# Substitutions in a nanobody against an Aeromonas LSM domain-containing protein

Target, the LSM domain-containing protein from Aeromonas: MASEHEIRSMIGKRVMLEKKSGAKFFGTLLSFQKERNRVTLGNLTIINKSGGITSTTEKRYFNADSKITPEIA

Starting nanobody binder, numbered sequentially along its chain: QVQLQESGGGLVQAGGSLRLSCVASGRTFSDLVVVWFRQAPGKERKFVAAIYRGNTDYAESVKGRFTISRDNAKNTVHLQMNSLKPEDTAVYYCHSMDVDVFREYWGKGTQVTVSS

Backbone model:
Amino acid sequence: MASEHEIRSMIGKRVMLEKKSGAKFFGTLLSFQKERNRVTLGNLTIINKSGGITSTTEKRYFNADSKITPEIA
Amino acid sequence: QVQLQESGGGLVQAGGSLRLSCVASGRTFSDLVVVWFRQAPGKERKFVAAIYRGNTDYAESVKGRFTISRDNAKNTVHLQMNSLKPEDTAVYYCHSMDVDVFREYWGKGTQVTVSS
């Protein structure tokens, strides 16, 4: 689980967020609201657990405890 | 490490067709997400179509006219563009994502120009 510092270091960068359901969300980390335990992602490509794919420009909110992975170099 | 190369762009009259190709070097496309984006002059880059294994998605503006497909034997993804309109004029970019270790790759783009 990423620390507050790690999450803030990823703001503005592309990340992969994985929900407990197994769905994966690839997007730009736009903000982190610690008090609400929430991150905001935009410009998403979404892969559900069955492999279905969707893309959207809508911003979405996620639990900050989700598995968040920065793009590897 | 991974290089993406687009091809198949060009000048075509409205109502015509083009077939874009994106070839990856350095690894197989079969487990990657592949997305086509396009960018018209002075505009933001916009989603066109995506493929992941056997699943696809399309922007509403291209549904029924464009078809994305994958040829695993040639490590190539195609975008078949039919019934082209001047509004489809843009640089088309191939984009790919490794979903396991999360890494993104971009091609340099191929120009599509549709004249009326």

All structures and outcomes reported here were predicted by a model, and none was measured experimentally.

Round 1. The binder substitution p.Thr56Gln, in CDR2, left predicted binding essentially unchanged. Both side chains only grazed target Ile53, so the longer amide added no real contact. The starting design remained the reference, the best design so far.

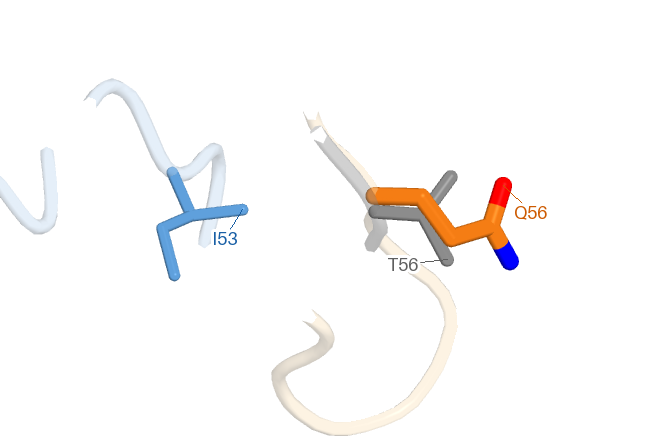
The p.Thr56Gln site with target Ile53, showing the old side chain in gray, the new one in orange and the target in blue. Here and below, any dashes link polar atoms that lie close in one sampled model; the description keeps to bonds found in a majority of the models.

Round 2. In CDR2, p.Asp57Arg was predicted to stabilize the complex and entered the reference. Aspartate had rested against target Ile53 and Thr54 and hydrogen-bonded to the backbone of target Ser55. Arginine instead concentrated on target Ile53, lying against it and bonding to its backbone. A long side chain ending in hydrogen-bond donors may have suited this strand better.

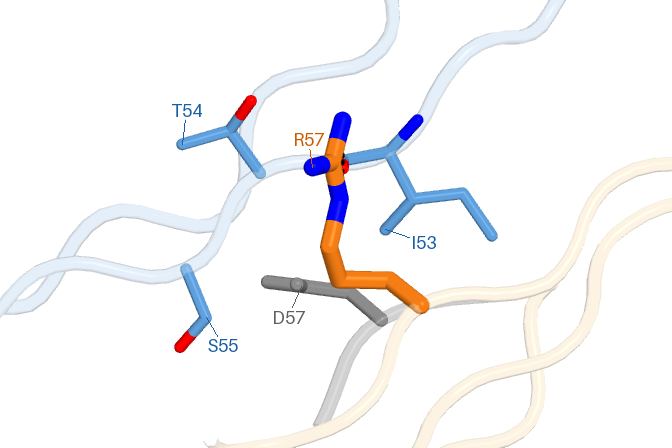
The p.Asp57Arg site with target Ile53, Thr54 and Ser55.

Round 3. Predicted binding improved with p.Asp98Gly + p.Asp100Glu in CDR3, and both were carried forward. Binder position 98 only brushed target Phe26 before and after, position 100 kept its salt bridge to target Lys24, and binder Val99 lost a backbone hydrogen bond to that lysine. These contacts did not explain the gain, and neither substitution could be credited alone.

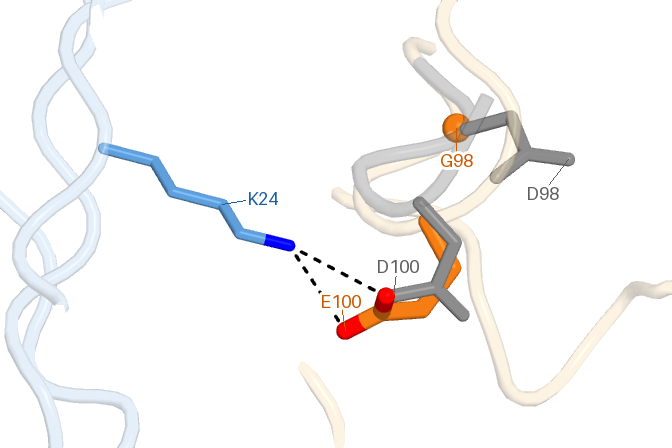
The p.Asp98Gly + p.Asp100Glu sites with target Lys24.

Round 4. The pair p.Ala50Thr + p.Phe102Lys, in CDR2 and CDR3, was expected to hurt greatly and was dropped. The variant could not be placed reliably on the target. In the reference, binder Ala50 touched target Ile53, while binder Phe102 nestled among target Arg14, Val15, Met16, Phe26, Pro70 and Glu71. A charge in that partly hydrophobic pocket was a plausible cause, although the bulkier threonine may also have interfered.

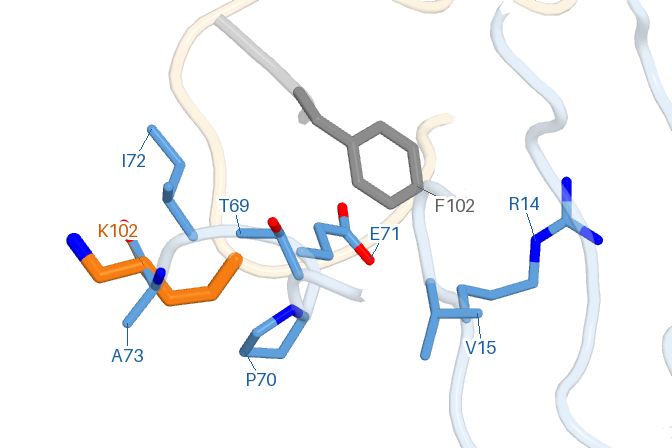
The p.Phe102Lys substitution, overlaid on the earlier design's pose, with target Arg14, Val15 and Thr69 to Ala73.

Round 5. With p.Tyr52Leu + p.Glu100Asp, in CDR2 and CDR3, the nanobody was predicted to bind much more weakly, so the reference stood. Binder Tyr52 had covered target Ile47, Gly51 and Ile53, whereas leucine reached only the isoleucines, and binder Asn55 lost contact with target Ile53. Binder Asp100 preserved the salt bridge to target Lys24, and binder Val99 regained its backbone bond there. This made the missing ring the likelier cause, without isolating it.

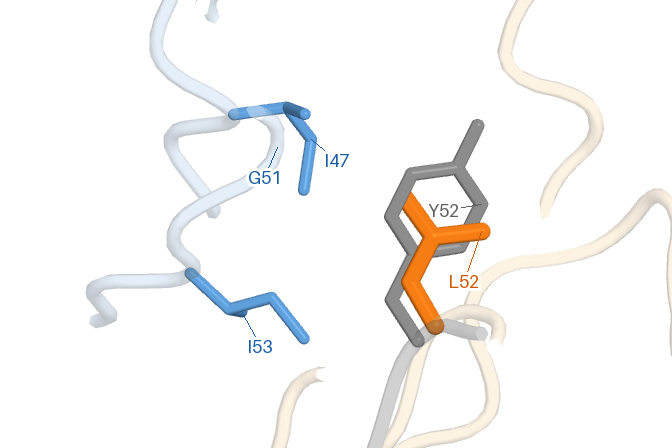
The p.Tyr52Leu site with target Ile47, Gly51 and Ile53.

Round 6. The CDR3 combination p.Val99Gln + p.Arg103Tyr was predicted to destabilize the complex severely and was discarded. Valine had supplied a nonpolar contact with target Phe26, and arginine had leaned on target Ile72 while bonding to the backbone of target Ala73. No dependable binding geometry emerged for the variant, so the damage could not be traced to either site.

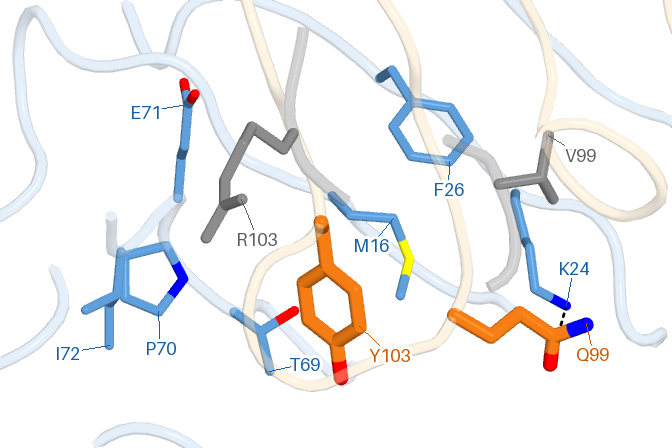
The p.Val99Gln + p.Arg103Tyr sites with target Met16, Lys24, Phe26 and Thr69 to Ile72.

Round 7. On its own, p.Tyr52His in CDR2 sharply reduced predicted binding and was not kept. Histidine retained target Ile53 but lost target Ile47 and Gly51. Binder Asn55, Val99 and Glu100 also lost their respective contacts with target Ile53, Phe26 and Lys24, although Val99 now touched that lysine. The smaller, more polar ring apparently covered the hydrophobic patch poorly, with effects reaching CDR3.

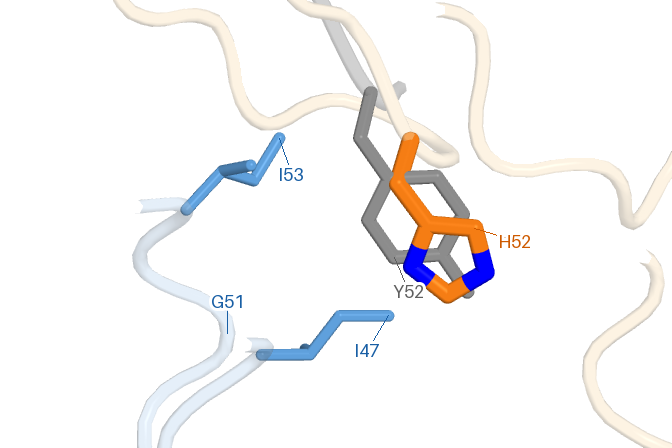
The p.Tyr52His site with target Ile47, Gly51 and Ile53.

Round 8. In CDR3, p.Gly98Phe was expected to hurt, and glycine stayed. Despite its size, the new residue scarcely reached target Phe26. Binder Val99 gained contact with target Lys24, but binder Asn55 and Phe102 lost target Ile53 and Pro70, respectively. Replacing a flexible glycine may have shifted the loop without adding useful packing.

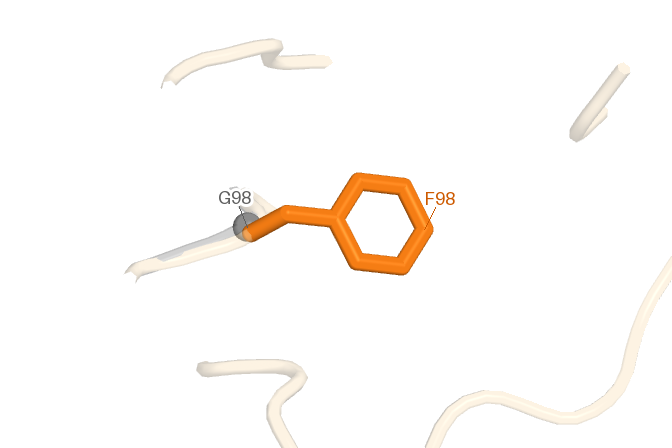
The p.Gly98Phe site, with no target residue near enough to be drawn.

Round 9. Predicted binding was greatly reduced by p.Phe102Leu + p.Arg103Tyr in CDR3, leaving the reference as it was. The pair removed both the ring beside target Met16 and Phe26 and the arginine that bonded to the backbone of target Ala73. Either loss could have mattered, but the modelled complex was too uncertain to show new contacts.

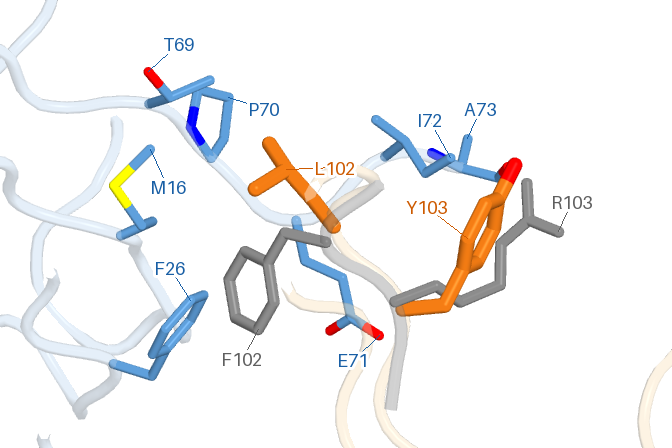
The p.Phe102Leu + p.Arg103Tyr substitutions, overlaid on the earlier design's pose, with target Met16, Phe26 and Thr69 to Ala73.

Round 10. The variant carrying p.Leu32Asp + p.Arg103Lys, in CDR1 and CDR3, was predicted to bind more tightly and became the reference. Binder position 32 made no consistent target contact in either form. Binder Lys103 gave up the bond to target Ala73, kept target Ile72, and added packing and a salt bridge with target Glu71. Nearby, binder Val99 gained target Lys24 and binder Phe102 lost target Pro70. The new charge pair offered a plausible explanation, though an indirect contribution from the aspartate remained possible.

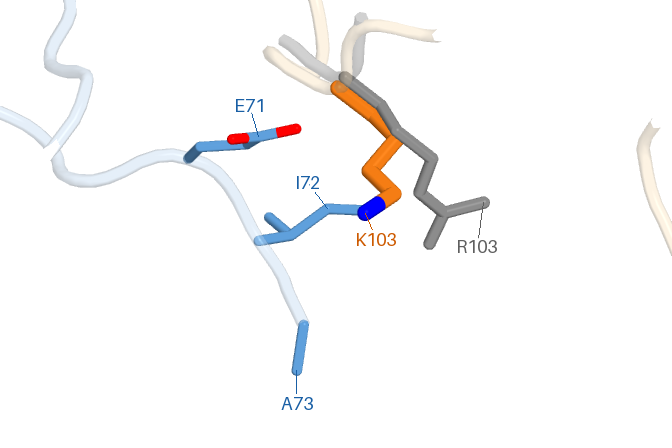
The p.Arg103Lys site with target Glu71, Ile72 and Ala73.

Round 11. The CDR3 substitution p.Val99Asp was predicted to destabilize the complex and was set aside. Valine had sat against target Lys24 and Phe26. Aspartate exchanged that packing for a salt bridge and a backbone hydrogen bond to the lysine. These polar gains probably failed to repay the lost nonpolar contact and the cost of stripping water from a carboxylate.

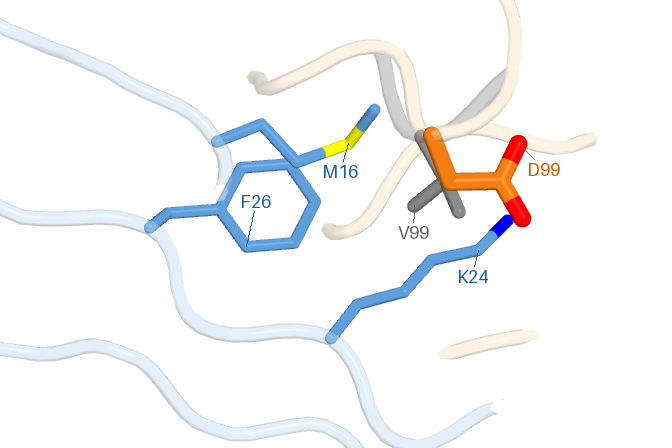
The p.Val99Asp site with target Met16, Lys24 and Phe26.

Round 12. Further along CDR3, p.Glu104Gly was expected to hurt badly and was not adopted. Glutamate had packed and formed a salt bridge with target Arg14, and its backbone had bonded to target Glu71. Glycine only skimmed target Glu71 to Ala73. Other contacts rearranged: binder His95 gained a bond to target Glu71, for example, while binder Arg57 lost its bond to target Ile53. The glutamate's interactions seemed to outweigh any repulsion from nearby target Glu71, and glycine may also have loosened the loop.

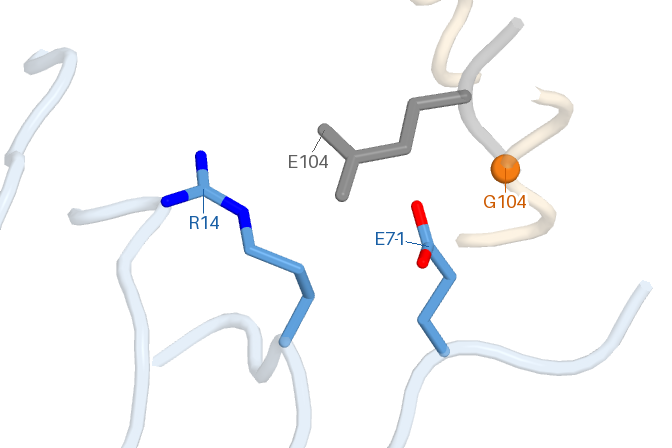
The p.Glu104Gly site with target Arg14 and Glu71.

Round 13. Predicted binding was about the same after p.Glu100Gln in CDR3, and the reference was retained. The neutral amide lost the salt bridge to target Lys24 and found no lasting contact in its place. That bridge therefore appeared to contribute little, as is common for charge pairs that compete with water.

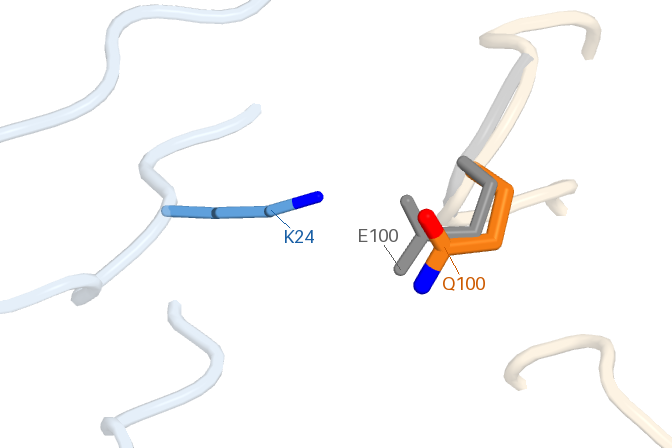
The p.Glu100Gln site with target Lys24.

Round 14. With p.Arg57Asn + p.Lys103Arg, in CDR2 and CDR3, the nanobody was predicted to bind more weakly, and neither substitution was kept. Asparagine preserved the backbone bond to target Ile53 but not the packing against it. Binder Arg103 touched target Ile72 but lacked the lysine's packing and salt bridge with target Glu71. Both sites lost contacts, and their shares of the decline could not be separated.

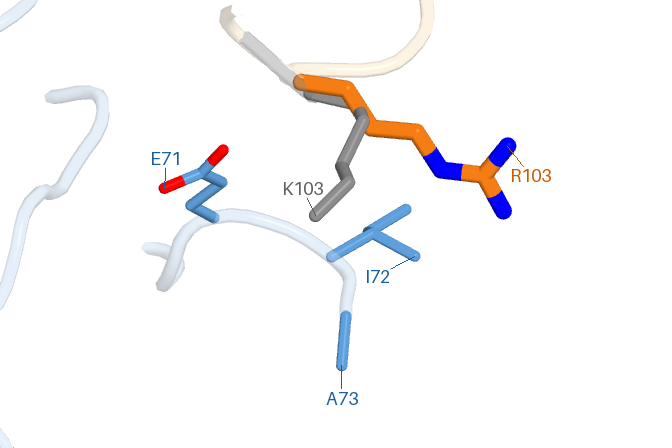
The p.Lys103Arg site with target Glu71, Ile72 and Ala73.

Round 15. The adjacent CDR2 substitutions p.Ile51Val + p.Tyr52Glu were predicted to destabilize the complex strongly and were dropped. No trustworthy placement of the variant was obtained. Binder Ile51 had made only glancing contact with target Ile53, so suspicion fell mainly on exchanging the tyrosine ring for a charge beside target Ile47 and Ile53, although the valine was not tested alone.

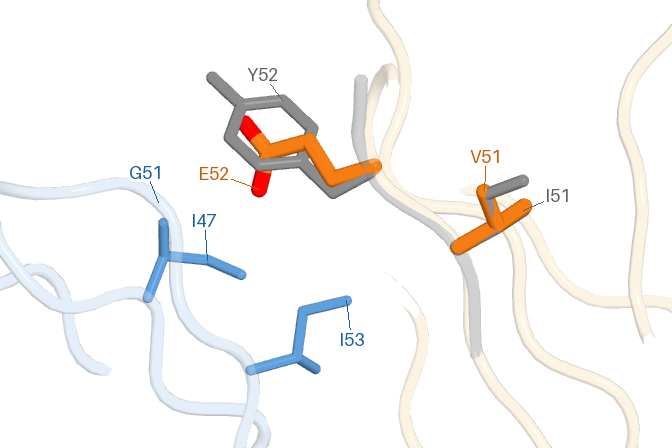
The p.Ile51Val + p.Tyr52Glu substitutions, overlaid on the earlier design's pose, with target Ile47, Gly51 and Ile53.

Round 16. The single CDR2 substitution p.Tyr52Lys greatly reduced predicted binding, and tyrosine stayed. The variant's position on the target was again uncertain. A flexible, charged side chain presumably could not replace a broad ring across target Ile47, Gly51 and Ile53.

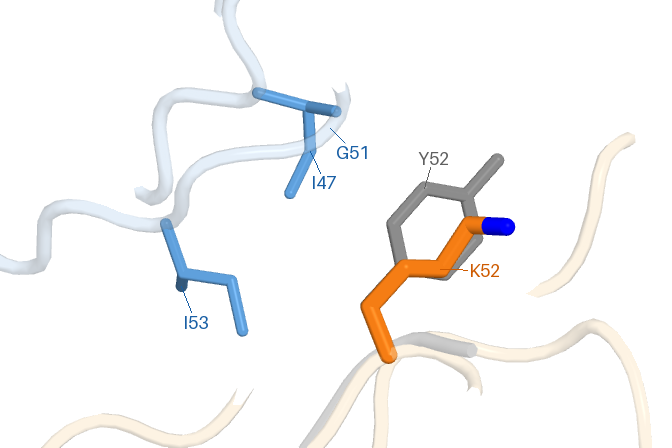
The p.Tyr52Lys substitution, overlaid on the earlier design's pose, with target Ile47, Gly51 and Ile53.

Round 17. Together, p.Tyr52Phe + p.Phe102Leu, in CDR2 and CDR3, were expected to hurt severely and were not carried forward. Both new residues kept their predecessors' target partners, including the bond between the backbones of binder position 102 and target Ile72. Binder Val99 traded packing for a hydrogen bond at target Lys24, and binder Lys103 gained a bond to the backbone of target Ile72. The contacts did not explain so large a loss, which may have reflected the missing hydroxyl, poorer pocket filling by leucine, or both.

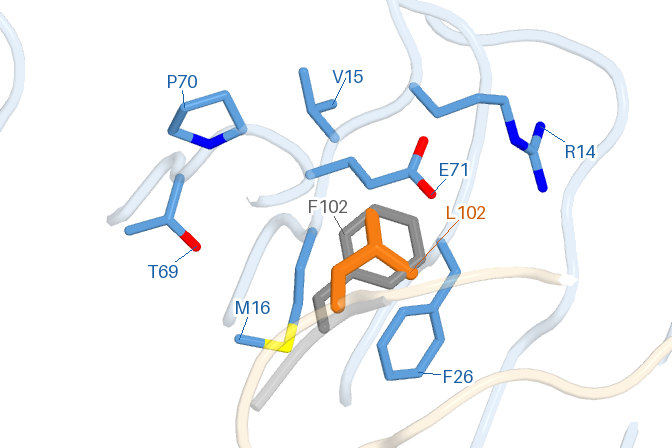
The p.Phe102Leu site with target Arg14, Val15, Met16, Phe26 and Thr69 to Glu71.

The best design overall was the reference from round 10, carrying p.Leu32Asp + p.Asp57Arg + p.Asp98Gly + p.Asp100Glu + p.Arg103Lys. It was predicted to bind far more tightly than the starting nanobody, and its interface was modelled with confidence.

Final sequence: QVQLQESGGGLVQAGGSLRLSCVASGRTFSDDVVVWFRQAPGKERKFVAAIYRGNTRYAESVKGRFTISRDNAKNTVHLQMNSLKPEDTAVYYCHSMGVEVFKEYWGKGTQVTVSS

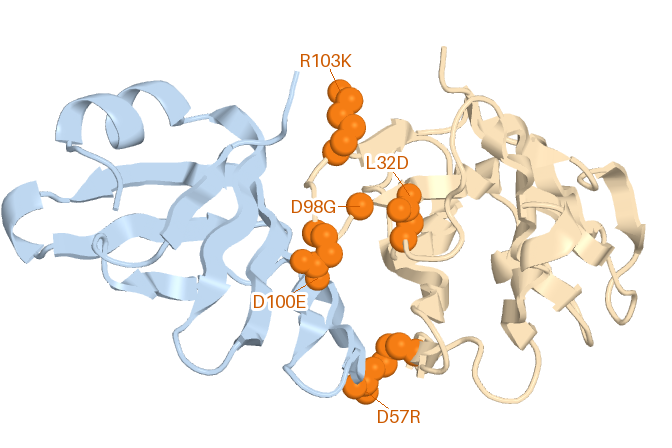
The whole final complex, with the target in pale blue, the binder in pale orange and side chains that differ from the start as orange spheres.

The predictions favored a binder that covered two target patches with aromatic side chains. In CDR2, binder Tyr52 lay across target Ile47, Gly51 and Ile53, supported by binder Arg57, which combined packing with a bond to the target backbone. In CDR3, binder Phe102 occupied the pocket around target Arg14, Val15, Met16 and Phe26. Every variant replacing either aromatic residue fared far worse, although Phe102 was never changed alone.

Around that pocket, the predictions favored a binder with nonpolar Val99 against target Phe26 and acidic Glu104 opposite target Arg14. Binder Lys103, facing target Glu71, and the small Gly98 were also favored, though each arrived with a second substitution. Binder positions 56 and 100 tolerated glutamine. The changes to avoid in the binder, on these predictions, were smaller or charged residues at 52 and probably 102, a bulky ring at 98, removal of the acidic side chain at 104, and trading the packing at 99 for a salt bridge.